# Designing a nanobody against the 14.7 kDa ribonuclease H-like protein

Target, the 14.7 kDa ribonuclease H-like protein from Nitrososphaerota: MCGGGDCVAFIDGASSGNPGPSAYAYLIRHGGDILRGAGYLGRDTNNYAEYQALLHCLRRAIKMGCRSLIVYSDSQLLVRQVGGEYKVRDPRLKRLRDEAVELISRFHSFEIKHIPRELNSDANKLALKALAKALRGREE

Starting nanobody, numbered sequentially along its chain: EVQLVESGGGLVQAGESLRLSCAASGSEFDFGLSGWYRQPPGKQREGVAAIFGNRVIGYAESVKGRFAISKANAKNTVYLQMNSLRPEDTAVYYCKVFWLARLYWGQGTQVTVSS

Backbone model:
């Protein structure tokens, strides 16, 4: 039921170590509706998880028909690298950044903004929940 | 605040060429993603060409082999070279750039190709 129009999203990546077990999460709001997603990413760095959160969010926003999207992230590095202020020297992150920018190009209007971590608590909780779920399965 | 100004449009005969420019006002900008879009009469806006850094991302199938996108970072300018123009290429052409975490659109420039 989430149609086109204006969407607002929050993203977070979580890692237990750097590198360590990692997960992503996003929330996408359109009007009164909220779409949530999260998943385990395997062992990787915090920055990798943040990029994967962005990519999964962008793909879902496109699928649900968002024409305009604002993404909030508590990762200053992600926001500045995607926005072009910081160079991306890690080849793996550079590939993810390039994919993110290609997806961003599909929106009519787009912005990504940094917010303090305490204002991103819902996305953080979802990422931690996905991580905890995956770690319980692996301990067996 | 980024202002994008397209130029180079006009009226031409089929088979001729035009070069569109999209220039950003102010100090030097390093546009990460830039592209050209067009809106033919009575139709929706459609993508034409895109470039990221120095790498061409792609072209619409209808313009492959005839159009070329390029970028001159020192001039804050993105170009669209349009060769072998056809009446179907008639449209308002817009540039779109992603810079400082936000998308910006130019105002548009008219291209009219008569047969």
């Amino acid at each position: 039921m989430c149609g086109g129009g204006d969407c607002v999203a929050f993203i977070d990546g979580a890692s237990s170590g750097n590198p360590g077990p990692s997960a992503y999460a996003y929330l996408i709001r359109h009007g009164g509706d909220i779409l949530r997603g999260a998943g385990y990413l395997g062992r990787d760095t915090n920055n990798y998880a943040e990029y994967q959160a962005l990519l999964h969010c962008l793909r879902r926003a496109i699928k649900m028909g968002c024409r305009s999207l604002i993404v909030y992230s508590d990762s200053q590095l992600l926001v500045r690298q995607v926005g072009g202020e910081y160079k991306v020297r890690d080849p793996r992150l550079k590939r993810l950044r390039d994919e993110a920018v290609e997806l961003i190009s599909r929106f009519h209007s787009f912005e990504i903004k940094h917010i303090p971590r305490e204002l991103n608590s819902d996305a953080n909780k979802l990422a931690l929940k996905a991580l905890a779920k995956a770690l319980r399965g692996r301990e067996e | 605040e980024v202002q994008l100004v397209e130029s180079g449009g006009g009226l031409v005969q089929a088979g001729e060429s035009l070069r569109l420019s999209c220039a950003a006002s102010g100090s030097e900008f390093d546009f990460g993603l830039s592209g050209w879009y067009r809106q033919p009469p009575g139709k929706q806006r459609e993508g034409v060409a895109a470039i990221f850094g120095n790498r061409v991302i792609g072209y619409a199938e209808s313009v492959k082999g005839r159009f070329a996108i390029s970028k001159a970072n020192a001039k804050n300018t993105v170009y669209l070279q349009m060769n072998s123009l056809r009446p179907e290429d008639t449209a308002v052409y817009y540039c779109k750039v992603f810079w400082l975490a936000r998308l910006y659109w130019g105002q548009g420039t008219q291209v009219t190709v008569s047969s």

All structures and effects on binding here are computed predictions, with nothing measured in the laboratory.

## Design 1: A101→E

Binder A101, in CDR3, rests against target I112, and their backbones share a hydrogen bond. What does glutamate do here?

Prediction: The modelled interface deteriorates, and the starting design remains the running best. No reliable pose emerges, perhaps because a charge sits poorly beside hydrophobic I112.

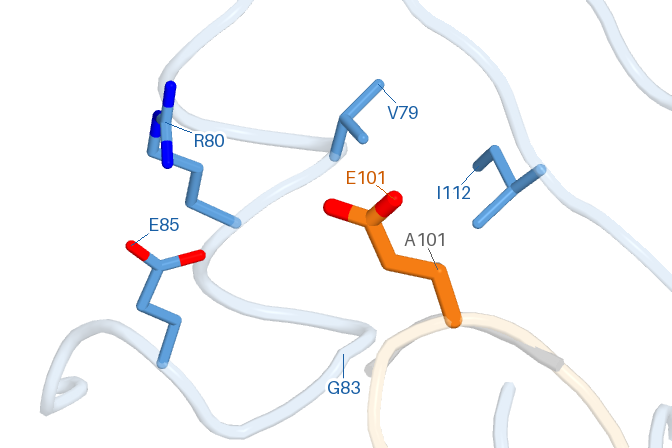
A101→E, with the old side chain gray, the new one orange, and target V79, R80, G83, E85 and I112 blue. Here and below, any dashes link polar atoms that lie close in one sampled model; the discussion ignores those that don't recur across predictions.

## Design 2: A101→G/R102→K

In CDR3, A101 touches target I112 and R102 lies against target E111. What if they become glycine and lysine?

Prediction: The pair is predicted to improve binding greatly and becomes the running best. G101 keeps only the backbone bond to I112, while K102 still meets E111. Glycine may ease the loop's turn, or lysine may fit better; their contributions cannot be separated.

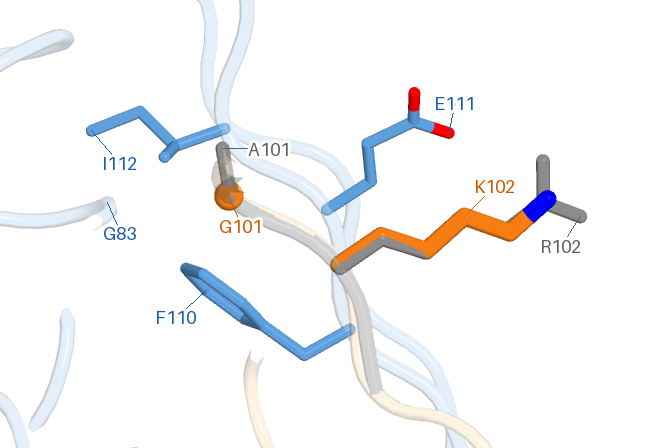
A101→G/R102→K beside target G83, F110, E111 and I112.

## Design 3: G101→H

Binder G101 holds target I112 through its backbone alone. How does histidine compare?

Prediction: It comes out behind the running best. H101 keeps that bond, touches target V79, G83, E85 and I112, and hydrogen-bonds to E85 and the V79 backbone. These added contacts do not explain the loss; the loop may prefer glycine's flexibility.

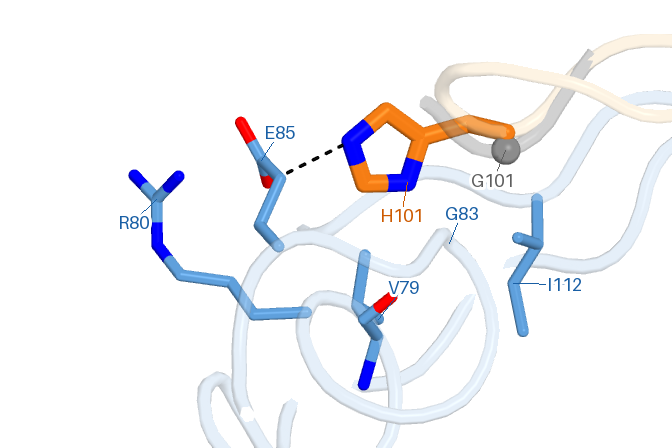
G101→H among target V79, G83, E85 and I112.

## Design 4: K102→L

Binder K102 lies against target E111. What happens with leucine?

Prediction: The mutation is predicted to impair binding severely and is dropped. The nanobody cannot be placed with confidence, possibly because acidic E111 loses a positively charged partner.

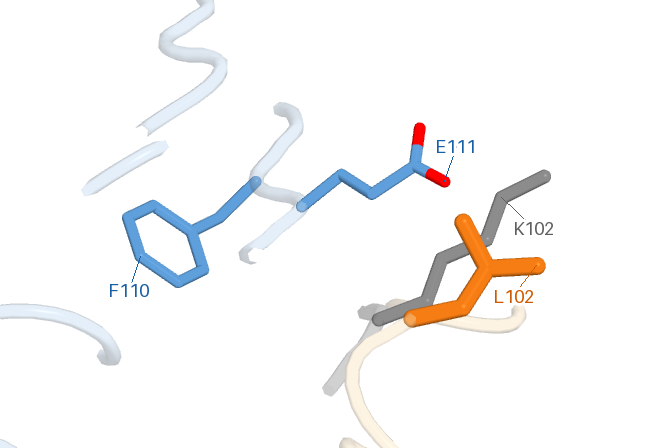
K102→L near target F110 and E111.

## Design 5: K96→W

K96, in CDR3, hydrogen-bonds to the backbone of target S105 and F107, where a helix ends. How does tryptophan fare?

Prediction: It falls far behind the running best, with no dependable pose. Lysine's amine probably suits the exposed carbonyls at the helix end, which a bulky, neutral ring would serve poorly.

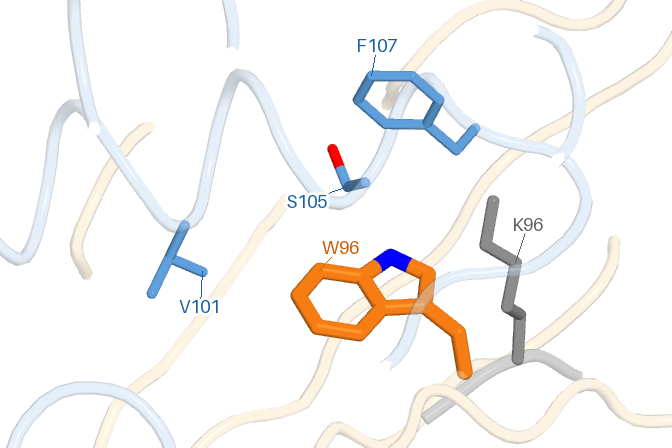
K96→W near target V101, S105 and F107.

## Design 6: F98→L/G101→M

In CDR3, F98 contacts target V82, V101, I104 and F110, while G101 bonds to the target's I112 backbone. What do leucine and methionine bring?

Prediction: The modelled interface deteriorates sharply, and both mutations are discarded. The pose is uncertain. Leucine may underfill the hydrophobic patch, methionine may constrain the turn, or both.

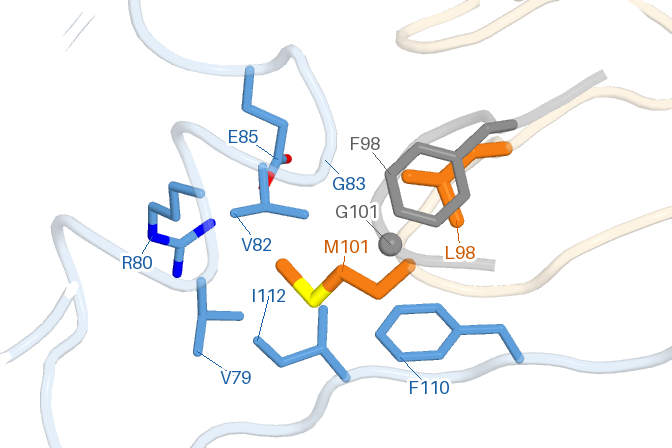
F98→L/G101→M with target V79, V82, G83, F110 and I112.

## Design 7: G32→M

G32, in CDR1, has no consistent contact with the target. What does methionine change?

Prediction: This design comes out ahead and becomes the running best. M32 reaches target R97 and V101, so its flexible, nonpolar side chain probably covers more of their helix.

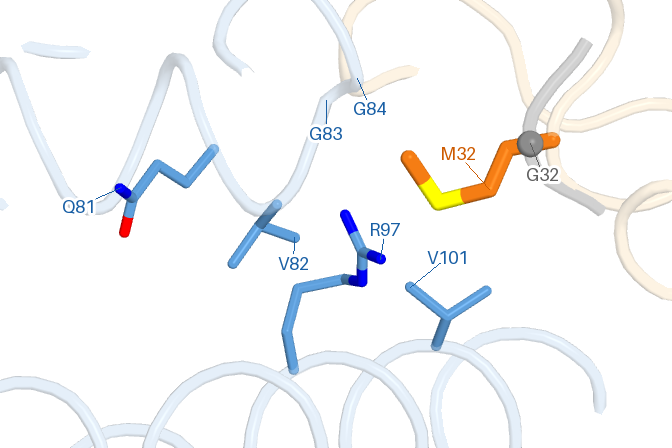
G32→M with target G83, G84, R97 and V101.

## Design 8: G101→I/K102→R

Binder G101 bonds to the backbone of target I112, and binder K102 touches target E111. What follows from isoleucine and arginine?

Prediction: Together they are predicted to impair binding greatly, and neither is kept. No trustworthy pose results. Branched isoleucine may hinder the turn, though the return to arginine could also contribute.

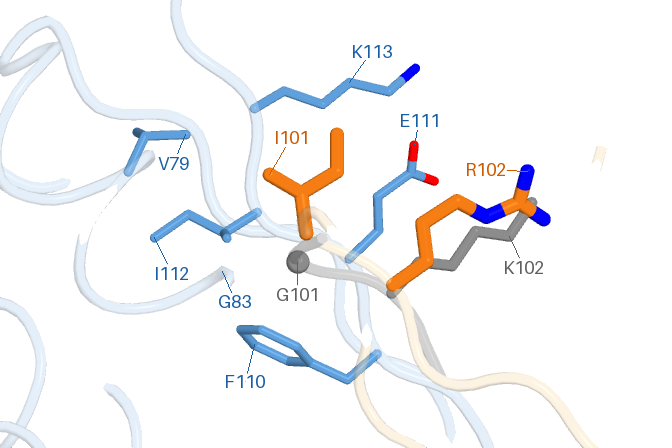
G101→I/K102→R beside target V79, G83, E111 and I112.

## Design 9: L103→N

L103, in CDR3, nestles among target I104, F107, S109 and F110, pairing its backbone with that of F110. What is asparagine's effect?

Prediction: The design lands far behind the running best. N103 only grazes target H108, S109 and F110, without the backbone bond, and binder F98 trades target V101 for G83. A polar amide probably cannot anchor the loop in this largely hydrophobic spot.

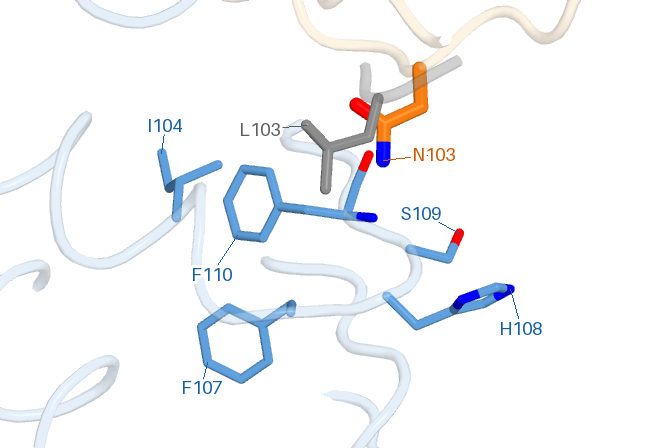
L103→N among target I104, F107, H108, S109 and F110.

## Design 10: F29→A

F29, in CDR1, makes no lasting target contact. What happens when it shrinks to alanine?

Prediction: Modelled binding is essentially unchanged, and the running best keeps F29. A29 does not engage the target either, suggesting that the ring contributes little in this design.

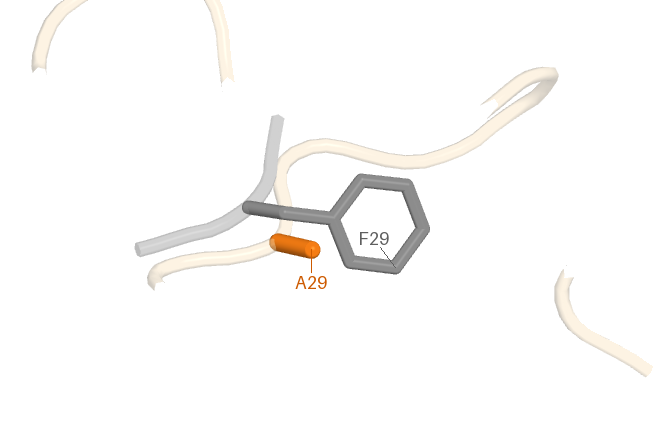
F29→A, with no target residue near enough to draw.

## Design 11: L100→P

L100, in CDR3, leans on target E85 and shares a backbone hydrogen bond with target G83. How does proline behave?

Prediction: The modelled interface deteriorates greatly, so leucine stays. P100 merely brushes G83 and E85, and the bond disappears. Proline's rigid ring and missing backbone NH are likely causes.

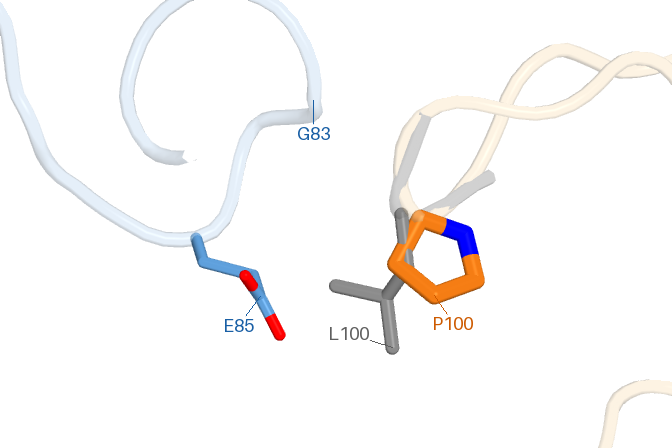
L100→P beside target G83 and E85.

## Design 12: K102→H

Binder K102 meets E111 on a target strand. What if histidine takes its place?

Prediction: Histidine finishes far behind the running best. It still touches E111, but being shorter and mostly neutral, it probably offers less electrostatic attraction.

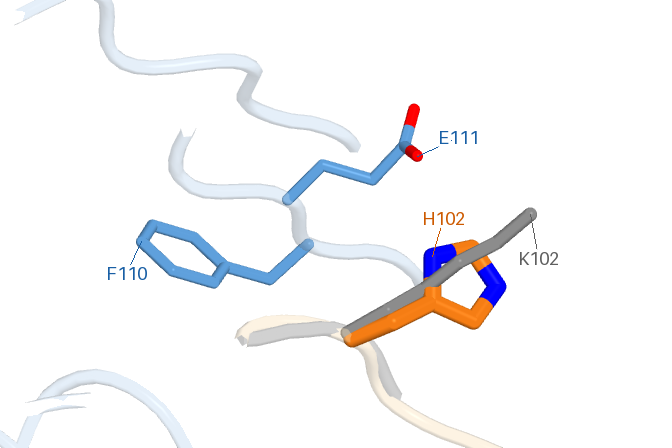
K102→H near target F110 and E111.

## Design 13: K102→N

Binder K102 presents a long, charged side chain to target E111. How does asparagine compare?

Prediction: The swap is predicted to impair binding strongly and is set aside. N102 retains the E111 contact, which suggests that polarity alone cannot replace lysine's charge and reach.

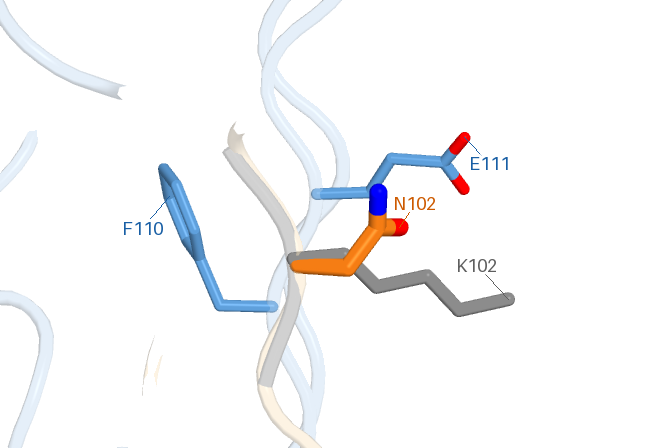
K102→N near target F110 and E111.

## Design 14: L100→F/K102→I

Binder L100 engages target G83 and E85, and binder K102 target E111. What do phenylalanine and isoleucine do together?

Prediction: They come out far behind the running best. The same contacts persist, so these offer no explanation. Losing lysine could suffice, given the other mutations at 102, and the effect of F100 alone is unknown.

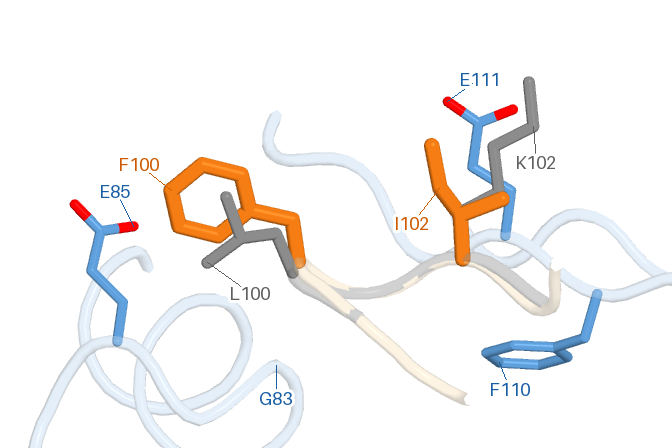
L100→F/K102→I with target G83, E85, F110 and E111.

## Design 15: K102→V

What happens when binder K102, against target E111, becomes valine?

Prediction: The modelled interface deteriorates steeply, and lysine is retained. V102 still contacts E111, again suggesting that a long, positive side chain matters more than contact itself.

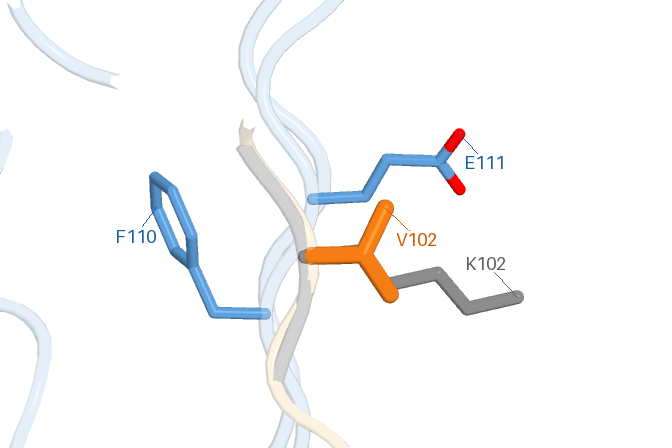
K102→V near target F110 and E111.

## Design 16: D30→A/F52→L

D30, in CDR1, has no stable target contact, while F52, in CDR2, rests on target D98 and V101. How do alanine and leucine fare?

Prediction: The modelled interface improves, giving a new running best. A30 stays unengaged and L52 keeps the same partners, but binder F29 now reaches target E85, and binder M32 target G84. CDR1 may settle closer without a negative charge, though neither mutation is tested alone.

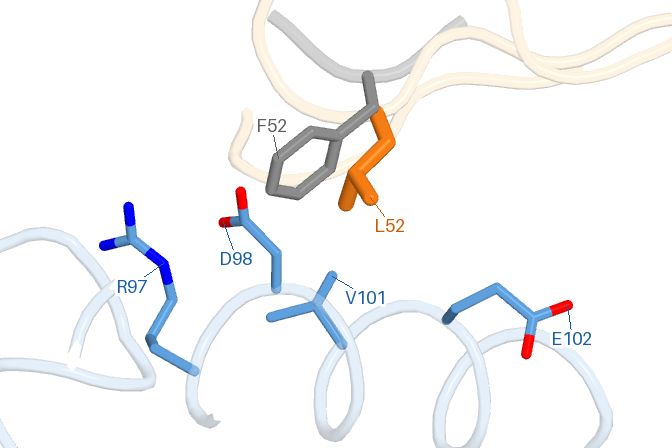
F52→L beside target R97, D98, V101 and E102.

## Design 17: L33→Y

L33, in CDR1, touches V101 and S105 on the target helix. What does tyrosine do there?

Prediction: Tyrosine is predicted to improve binding and joins the running best. Y33 contacts only S105, while binder L52 gains target E102. The larger ring may adjust how the loops sit along the helix, but the contacts give no clear reason.

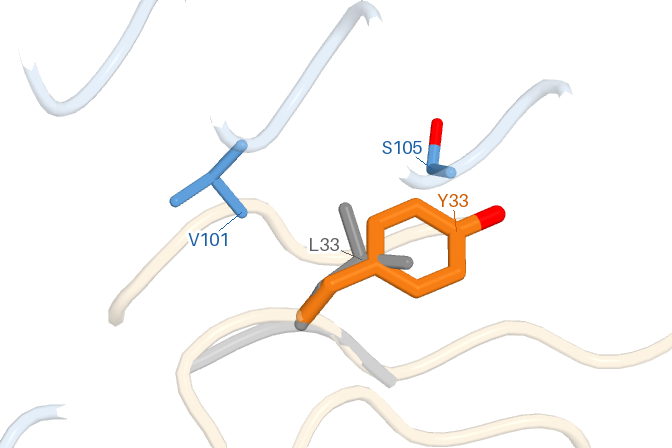
L33→Y beside target V101 and S105.

## Design 18: F29→I/L103→R

Binder F29 now touches target E85. Binder L103 sits among target I104, F107, S109 and F110, bonded to the F110 backbone. What results from isoleucine and arginine?

Prediction: The pair comes out far behind the running best, with no credible pose. A charge in the hydrophobic site is the likelier cause, echoing L103→N, but F29→I may contribute.

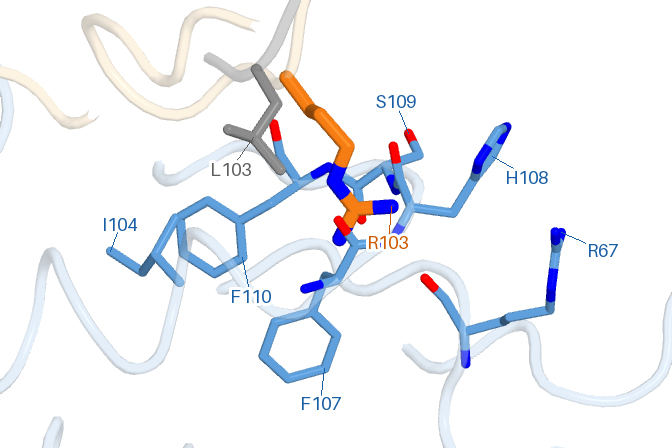
L103→R, overlaid on the earlier design's pose, with target R67, I104, F107, S109 and F110.

## The resulting nanobody

Design 17 is the best overall, far ahead of the start in the prediction. It carries D30→A/G32→M/L33→Y/F52→L/A101→G/R102→K.

Final sequence: EVQLVESGGGLVQAGESLRLSCAASGSEFAFMYSGWYRQPPGKQREGVAAILGNRVIGYAESVKGRFAISKANAKNTVYLQMNSLRPEDTAVYYCKVFWLGKLYWGQGTQVTVSS

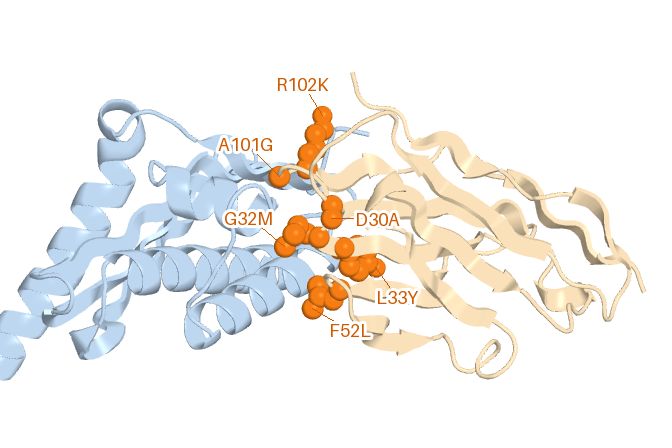
The whole final complex, with the target pale blue, the binder pale orange and the mutated side chains as orange spheres.

## What this target wants from a binder

The predictions favor a CDR3 whose backbone bonds to target G83, I112 and F110 through binder L100, G101 and L103. Hydrophobic F98 and L103 cover the patch around target I104 and F110. Lysine is preferred at binder 96, facing the helix end, and at 102, beside target E111. Framework W105 adds packing and a hydrogen bond at target H108.

Along the target helix, the predictions favor binder methionine at 32, tyrosine at 33, and leucine at 52 together with alanine at 30.

They argue against proline at binder 100, large side chains at 101, polar or charged ones at 103, and replacing either lysine. Extra contacts alone do not ensure better predicted binding.